Interviewer: How does a binder cover a greasy patch when charged side chains crowd its edges?

Designer: That is the problem on this GbsR/MarR family transcriptional regulator from Blastococcus, where leucine, proline and methionine lie among glutamates and arginines on a mostly helical surface. Every structure here, and every gain, loss or lack of change, is computed rather than measured.

Interviewer: The target sequence is: MNGPDPGVSHRRGPSGPPVERPAGGDPTHRHVPDRADLLELVERLALELCRLAIPPMPARVLAYALVADHDTHTAGQFAEGLDVSPAAISGALHQLMDLGLVERTREPGVRSDLYALAQHNPLPRYLASRIQRVRTAEDRLTDAVQSLRRGTPGGTRISEALAFAAFLRTELGDAIARWQESPRPESDETAGG

The starting minibinder is: MKKYDEFMDAIKSGKLSPREIFNLFVDFSDEFEELKKKGEDPDKAFEQYAKVKEKIFDFFDKN

Modelled complex:
């Protein structure tokens, strides 16, 4: 992923206006979302995950896993929950495992493979990984520019742009590392202590 | 990409649900990845995919 959009005043998960819904039954049951509401939330979250360079079907599966109450799912549970074909789920899970966002696990007494988020919140590690990959390409370009265009006005402009990009990636990497080392919003780790 | 004009007409009409629009986005993404692997006419594919993404993001922002 090529970093978040700079200059946008909103944070992740914008608090936009509520999605308009037809009037449901008893108002006391408004706190239990129906399936259509859940799937629309999943689609909207998936769209935001696409901004982080996650492909759409994998993003939909990841979004479902993020909002679900269960820690693990079979491929069949994803297909049923999202109302999509098993083939689409199988491909998406493979891609999510390749991206390091989902892991395949086994539990005693369960015959089907189980899939879980690679971490409680897998996004910081995912973003850090993508920043590292781009650094390698930038280093190669910097070396090539200095070898082939040293001293030219174009070479100077490109070298300065790459130096700024490298600086920004270092700052983003440091920010992600500090976030991962800080106390998490979920208190399970600290409560265990 | 194969359904580009059809998608643009449909999203203008307002006939697609958010789920149907996202399903088309999945289809475009799959086709785009296949075209990248082939290496054929990537500039047109990039252009069309970028426009599809823009329209999908605009749709969800409005609704």
């Amino acid at each position: 992923m090529n970093g978040p959009d700079p200059g946008v005043s909103h944070r992740r998960g914008p608090s936009g206006p509520p999605v308009e819904r037809p009037a449901g039954g008893d108002p006391t049951h408004r706190h239990v979302p129906d399936r259509a509401d859940l799937l629309e939330l999943v689609e909207r979250l998936a769209l935001e995950l696409c901004r982080l360079a996650i492909p759409p079907m994998p993003a939909r599966v990841l979004a479902y896993a993020l909002v679900a109450d269960h820690d693990t799912h079979t491929a069949g549970q994803f297909a049923e929950g999202l109302d999509v074909s098993p083939a689409a789920i199988s491909g998406a899970l493979h891609q999510l495992m390749d991206l390091g966002l989902v892991e395949r696990t086994r539990e005693p007494g369960v015959r089907s493979d189980l899939y879980a988020l690679a971490q409680h919140n897998p996004l910081p590690r995912y973003l850090a990984s993508r920043i590292q990959r781009v650094r390698t390409a930038e280093d190669r370009l910097t070396d090539a520019v200095q070898s082939l265009r040293r001293g030219t006005p174009g070479g100077t402009r490109i070298s300065e742009a790459l130096a700024f990009a490298a600086f920004l990636r270092t700052e983003l990497g440091d920010a992600i590392a500090r976030w991962q080392e800080s106390p998490r919003p979920e208190s399970d780790e600290t409560a265990g202590g | 990409m194969k359904k580009y004009d059809e998608f643009m007409d449909a999203i203008k009409s307002g006939k697609l649900s958010p789920r149907e629009i996202f399903n088309l986005f999945v289809d475009f993404s799959d086709e785009f990845e296949e075209l990248k692997k082939k290496g054929e006419d990537p500039d047109k594919a990039f252009e069309q995919y970028a426009k599809v993404k823009e329209k999908i993001f605009d749709f969800f922002d409005k609704n």

The best design so far serves as the template for each step. What comes of changing the binder's F to L at position 22, S to D at position 29 and F to M at position 57?

Designer: It is predicted to bind more weakly, with some doubt, so the template stays. In the binder's second helix, F22 lies against target E43, A46, L47, P56 and R60, and S29 meets target P56. In its third helix, F57 covers target L47 and R51. The variant cannot be placed reliably, and no single edit can be blamed.

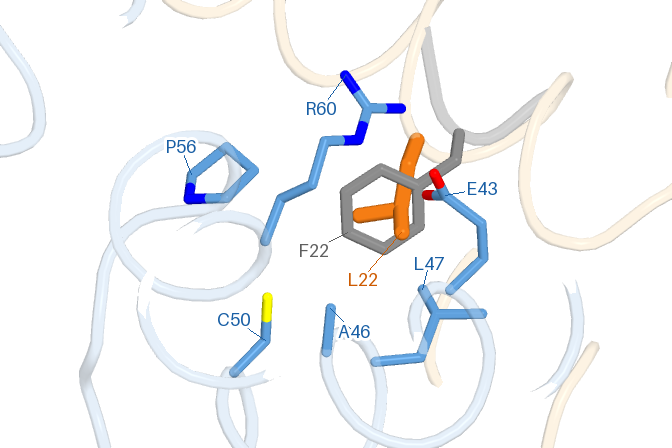
F to L at position 22 is shown near target E43, A46, L47, P56 and R60, with the old side chain gray, the new one orange and target residues blue. These views use one predicted model apiece and draw its polar contacts as dashes; only those that persist from model to model count as bonds in the text.

Interviewer: What about P to K at position 18, F to L at position 22 and F to I at position 57?

Designer: This version is predicted to bind far more weakly and is dropped. Binder P18, in the second helix, only grazes target E40, whereas both phenylalanines cover target L47. Losing two rings may be the cost, but the new contacts are too uncertain to say.

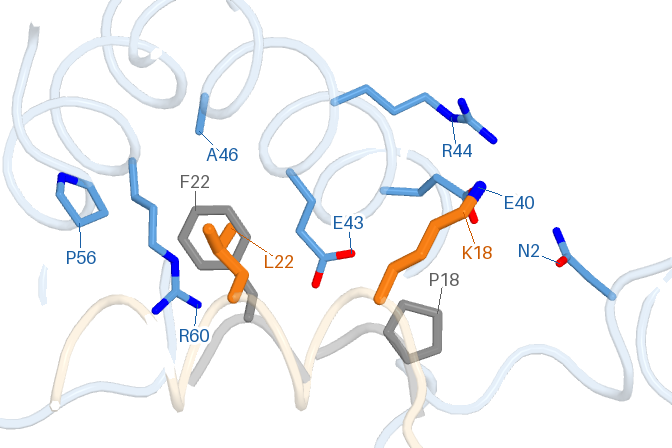
F to L at position 22 and P to K at position 18 appear with target E40, E43, R44, A46, P56 and R60.

Interviewer: And F to Y at position 25?

Designer: The design is predicted to bind more tightly and becomes the template. This second-helix ring keeps its contacts with target C50 and P56 and now reaches L47, while binder P18 settles against target E40. Tyrosine adds only a hydroxyl, which may suit the border between greasy surface and water.

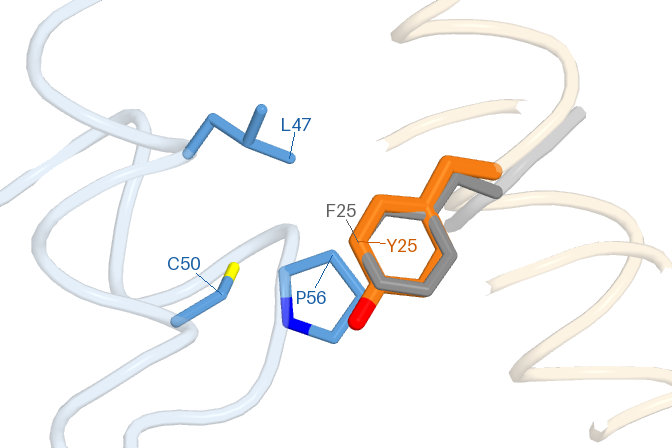
F to Y at position 25 is drawn beside target L47, C50 and P56.

Interviewer: The next step changes R to D at position 19, F to A at position 57 and N to Q at position 63. What happens?

Designer: Much weaker binding is predicted, so none is kept. Binder R19, in the second helix, forms a salt bridge with target E43 and hydrogen bonds to the backbone of L82 and D83. Binder N63, in a loop, bonds through its backbone to target R44. Aspartate could repel the nearby acids and alanine removes a ring, but without a dependable pose these are inferences.

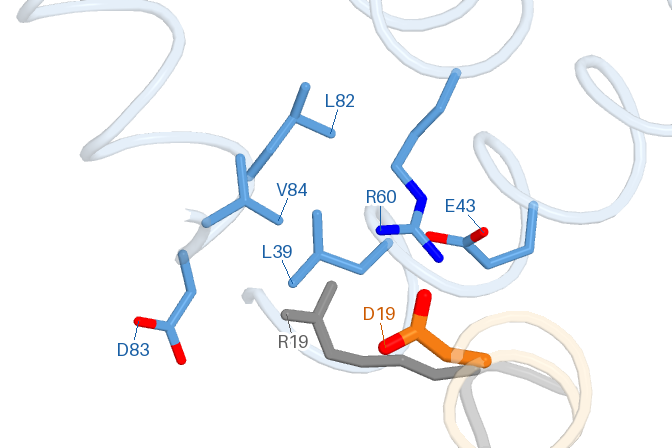
R to D at position 19 is laid onto the earlier pose, near target L39, E43, R60, L82 and D83.

Interviewer: What does P to K at position 18 do alone?

Designer: Predicted binding is about the same, and the template stands. Lysine trades proline's packing against target E40 for a salt bridge, but also approaches the positive target R44. Attraction and repulsion may cancel, and binder Y25 loses touch with target C50.

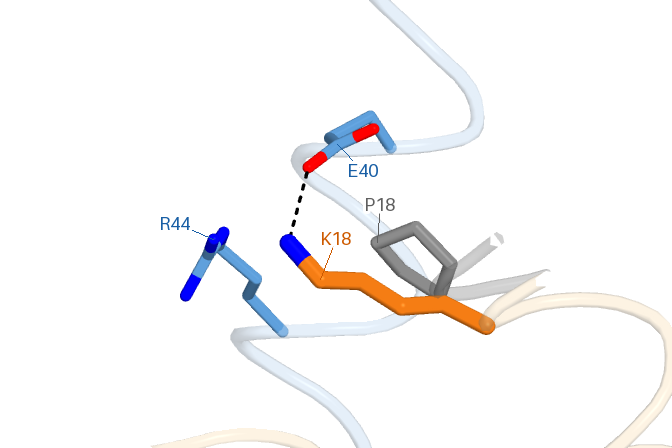
P to K at position 18 is shown with target E40 and R44.

Interviewer: How about R to V at position 19, N to D at position 23 and F to K at position 57?

Designer: That combination is predicted to bind far more weakly and is set aside. Valine cannot reproduce the polar bonds of binder R19, the hydrogen bond from binder N23 to target R60 may change, and lysine could bring positive charge near target R51. No trustworthy pose emerges to sort out these possibilities.

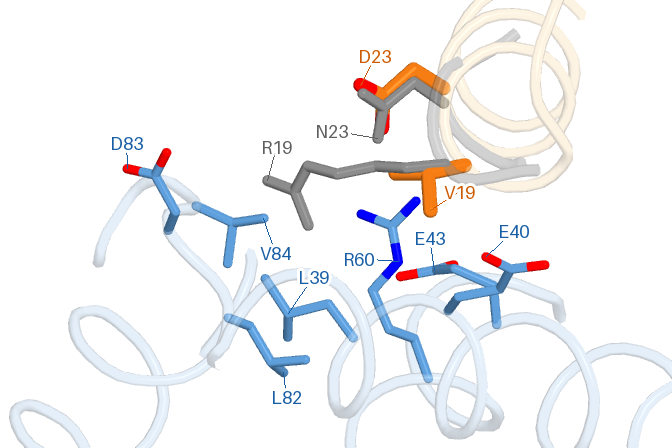
R to V at position 19 and N to D at position 23 are overlaid on the earlier pose beside target E43, R60, L82 and D83.

Interviewer: And F to K at position 60?

Designer: The prediction is weaker binding, so phenylalanine stays. From the third helix, its ring rests on target R44 and L47, while lysine retains only L47. Binder P18 and Y25 lose contacts too. A flat, neutral ring probably lies against arginine more comfortably than another positive chain does.

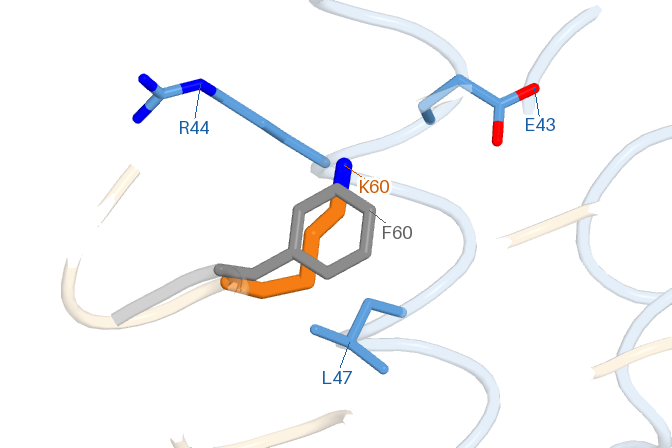
F to K at position 60 appears with target E43, R44 and L47, the old binder laid onto the new pose.

Interviewer: What follows from F to H at position 57?

Designer: It is predicted to bind about as tightly, leaving the template unchanged. Histidine still covers target L47 and R51 and adds a hydrogen bond to R51. Losses elsewhere may offset that, as binder P18 leaves target E40 and binder Y25 leaves target L47 and C50.

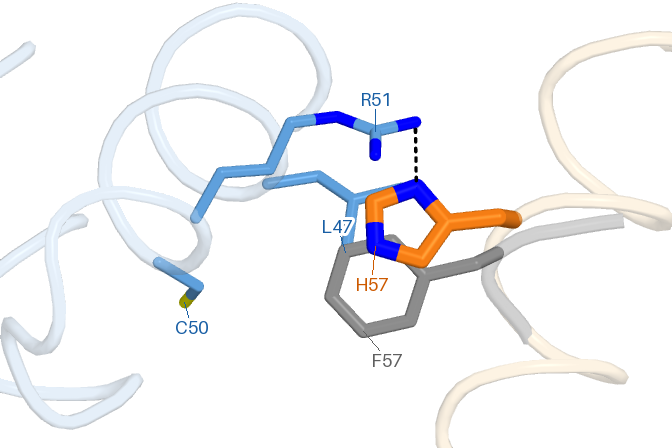
F to H at position 57 is drawn with target L47, C50 and R51.

Interviewer: And F to Y at position 57?

Designer: Again predicted binding hardly moves, and the edit is not adopted. Tyrosine preserves the ring's packing and bonds to the backbone of target L47, but a salt bridge between binder D61 and target R51 disappears. The position seems to accept several kinds of ring.

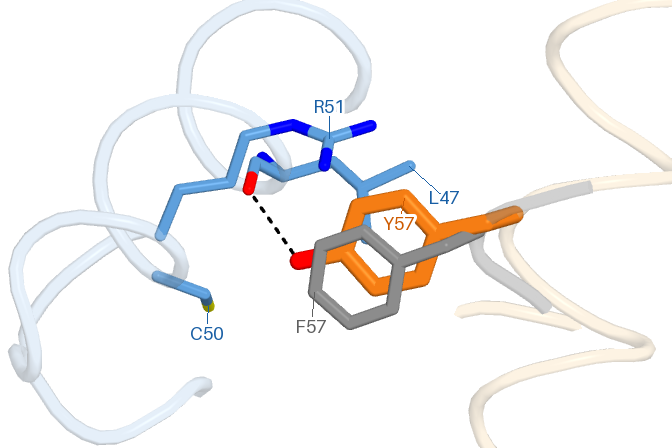
F to Y at position 57 is shown against target L47, C50 and R51.

Interviewer: This step combines P to K at position 18, F to M at position 22 and F to H at position 57. How does it fare?

Designer: It is predicted to bind more tightly, and all three edits enter the template. Binder K18 both packs against target E40 and forms a salt bridge with it, H57 hydrogen bonds to target R51, and R19 gains a salt bridge to target D83. Methionine keeps target E43, A46 and R60 but gives up L47, C50 and P56, and binder Y25 and D61 also lose contacts.

The edits at 18 and 57 are each neutral alone, so flexible methionine may help the others settle. It never appears alone, though, and the credit belongs to the combination.

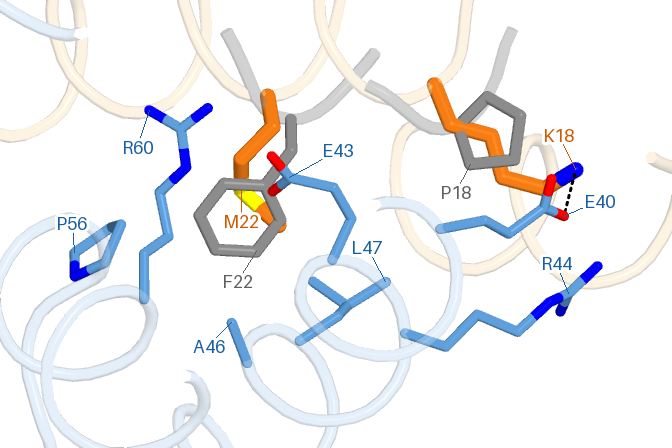
F to M at position 22 and P to K at position 18 are seen among target E40, E43, R44, A46, L47, P56 and R60.

Interviewer: What about R to M at position 19?

Designer: Binding is predicted to weaken, so the template holds. Arginine pairs with target E43 and D83 and bonds to the backbone of L82 and D83. Methionine just leans on target L39, which apparently cannot replace that polar network.

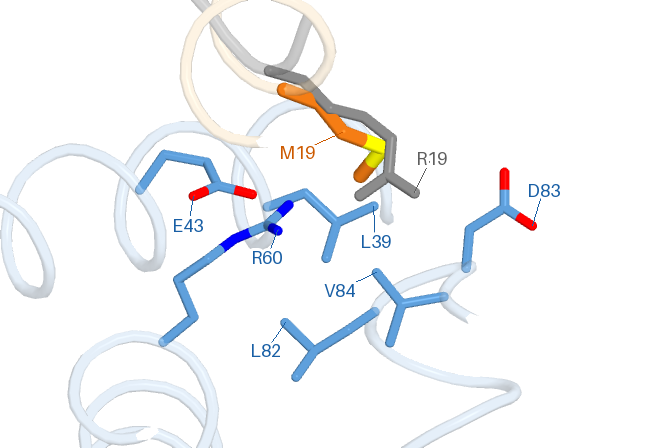
R to M at position 19 appears beside target L39, E43, R60, L82 and D83.

Interviewer: And H to K at position 57?

Designer: This variant is predicted to bind more weakly, and histidine is retained. Lysine still touches target R51, but loses the hydrogen bond to it and the packing on L47. It also puts two positive charges close together, which likely adds to the cost.

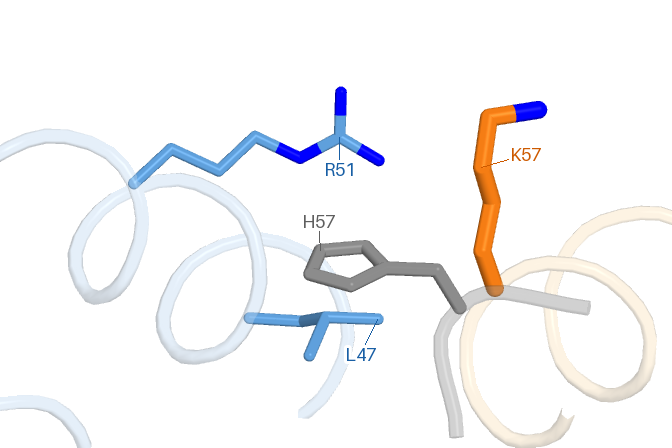
H to K at position 57 is drawn with target L47 and R51.

Interviewer: What happens with R to H at position 19?

Designer: Tighter binding is predicted, making this the new template. Histidine gives up the salt bridges, but hydrogen bonds to target E43, R60 and the backbone of D83 while resting against L39 and D83. Arginine sits close to the like charge of target R60, so turning that neighbour into a partner plausibly explains the gain, even though binder N63 loses its bond to target R44.

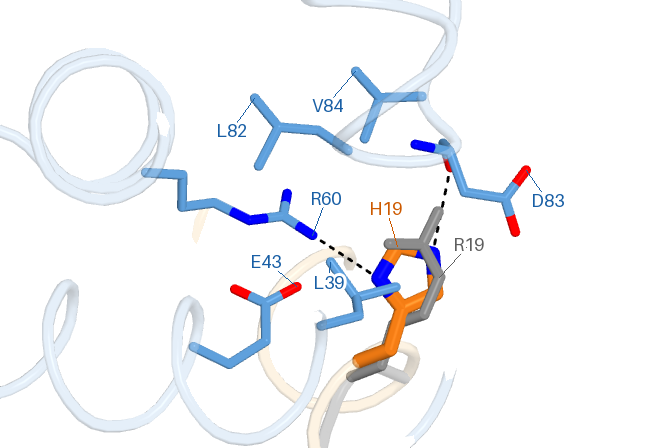
R to H at position 19 is shown among target L39, E43, R60, L82 and D83.

Interviewer: How does F to L at position 60 turn out?

Designer: It is predicted to bind far more weakly and is discarded. In this template the ring spans target E43, R44 and L47, and its backbone bonds to R44. Leucine holds only L47, and binder I56 loses its own contact there. Binder Y25 regains target C50, while binder D61 pairs with target R51 but nears the like-charged E48. Being hydrophobic seems insufficient here without the ring's breadth.

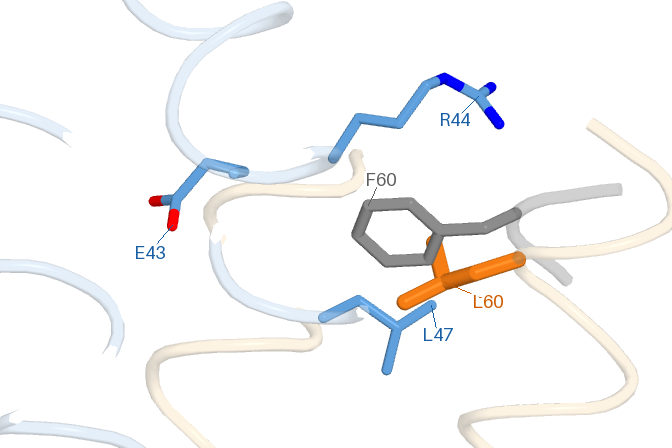
F to L at position 60 is seen with target E43, R44 and L47.

Interviewer: And H to L at position 19?

Designer: Predicted binding is much weaker, so histidine remains. Leucine merely brushes target E43, R60, L82 and D83, and the hydrogen bonds vanish. As with methionine, a nonpolar side chain appears poorly matched to these charged neighbours.

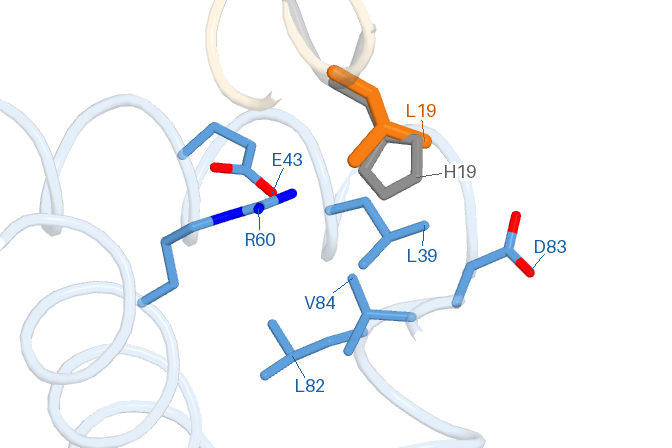
H to L at position 19 is drawn near target L39, E43, R60, L82 and D83.

Interviewer: Which design comes out best overall?

Designer: The one carrying K18, H19, M22, Y25 and H57. It is predicted to bind far more tightly than the start, with a confidently modelled interface.

Its sequence is: MKKYDEFMDAIKSGKLSKHEIMNLYVDFSDEFEELKKKGEDPDKAFEQYAKVKEKIHDFFDKN

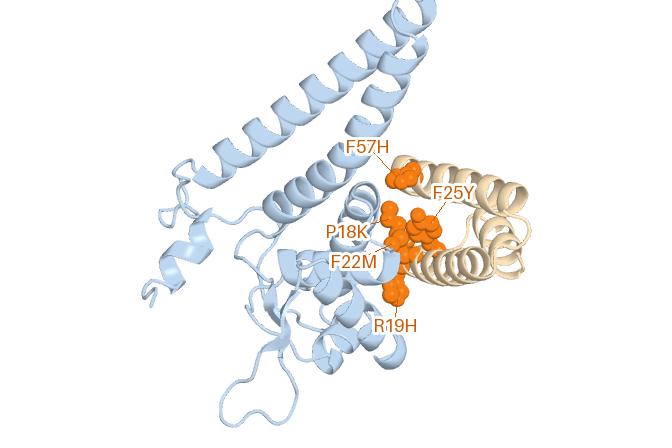
The whole final complex shows the target in pale blue and the binder in pale orange, with side chains that differ from the start as orange spheres.

Interviewer: So what does this target want from a binder?

Designer: The predictions favor two helices that combine packing with well-placed hydrogen bonds. Binder position 19 does best with histidine, linking target E43, R60 and D83. Position 60 favors phenylalanine across target R44 and L47, and position 57 a ring over target L47 and R51. Tyrosine is preferred at 25, covering target P56 alongside binder V26 and S29, while binder N23 bonds to target R60. Lysine at 18 and methionine at 22 are supported as a package with histidine at 57. The predictions argue against nonpolar side chains at 19, lysine at 57 or 60 beside the target's arginines, and shrinking the ring at 60 to leucine.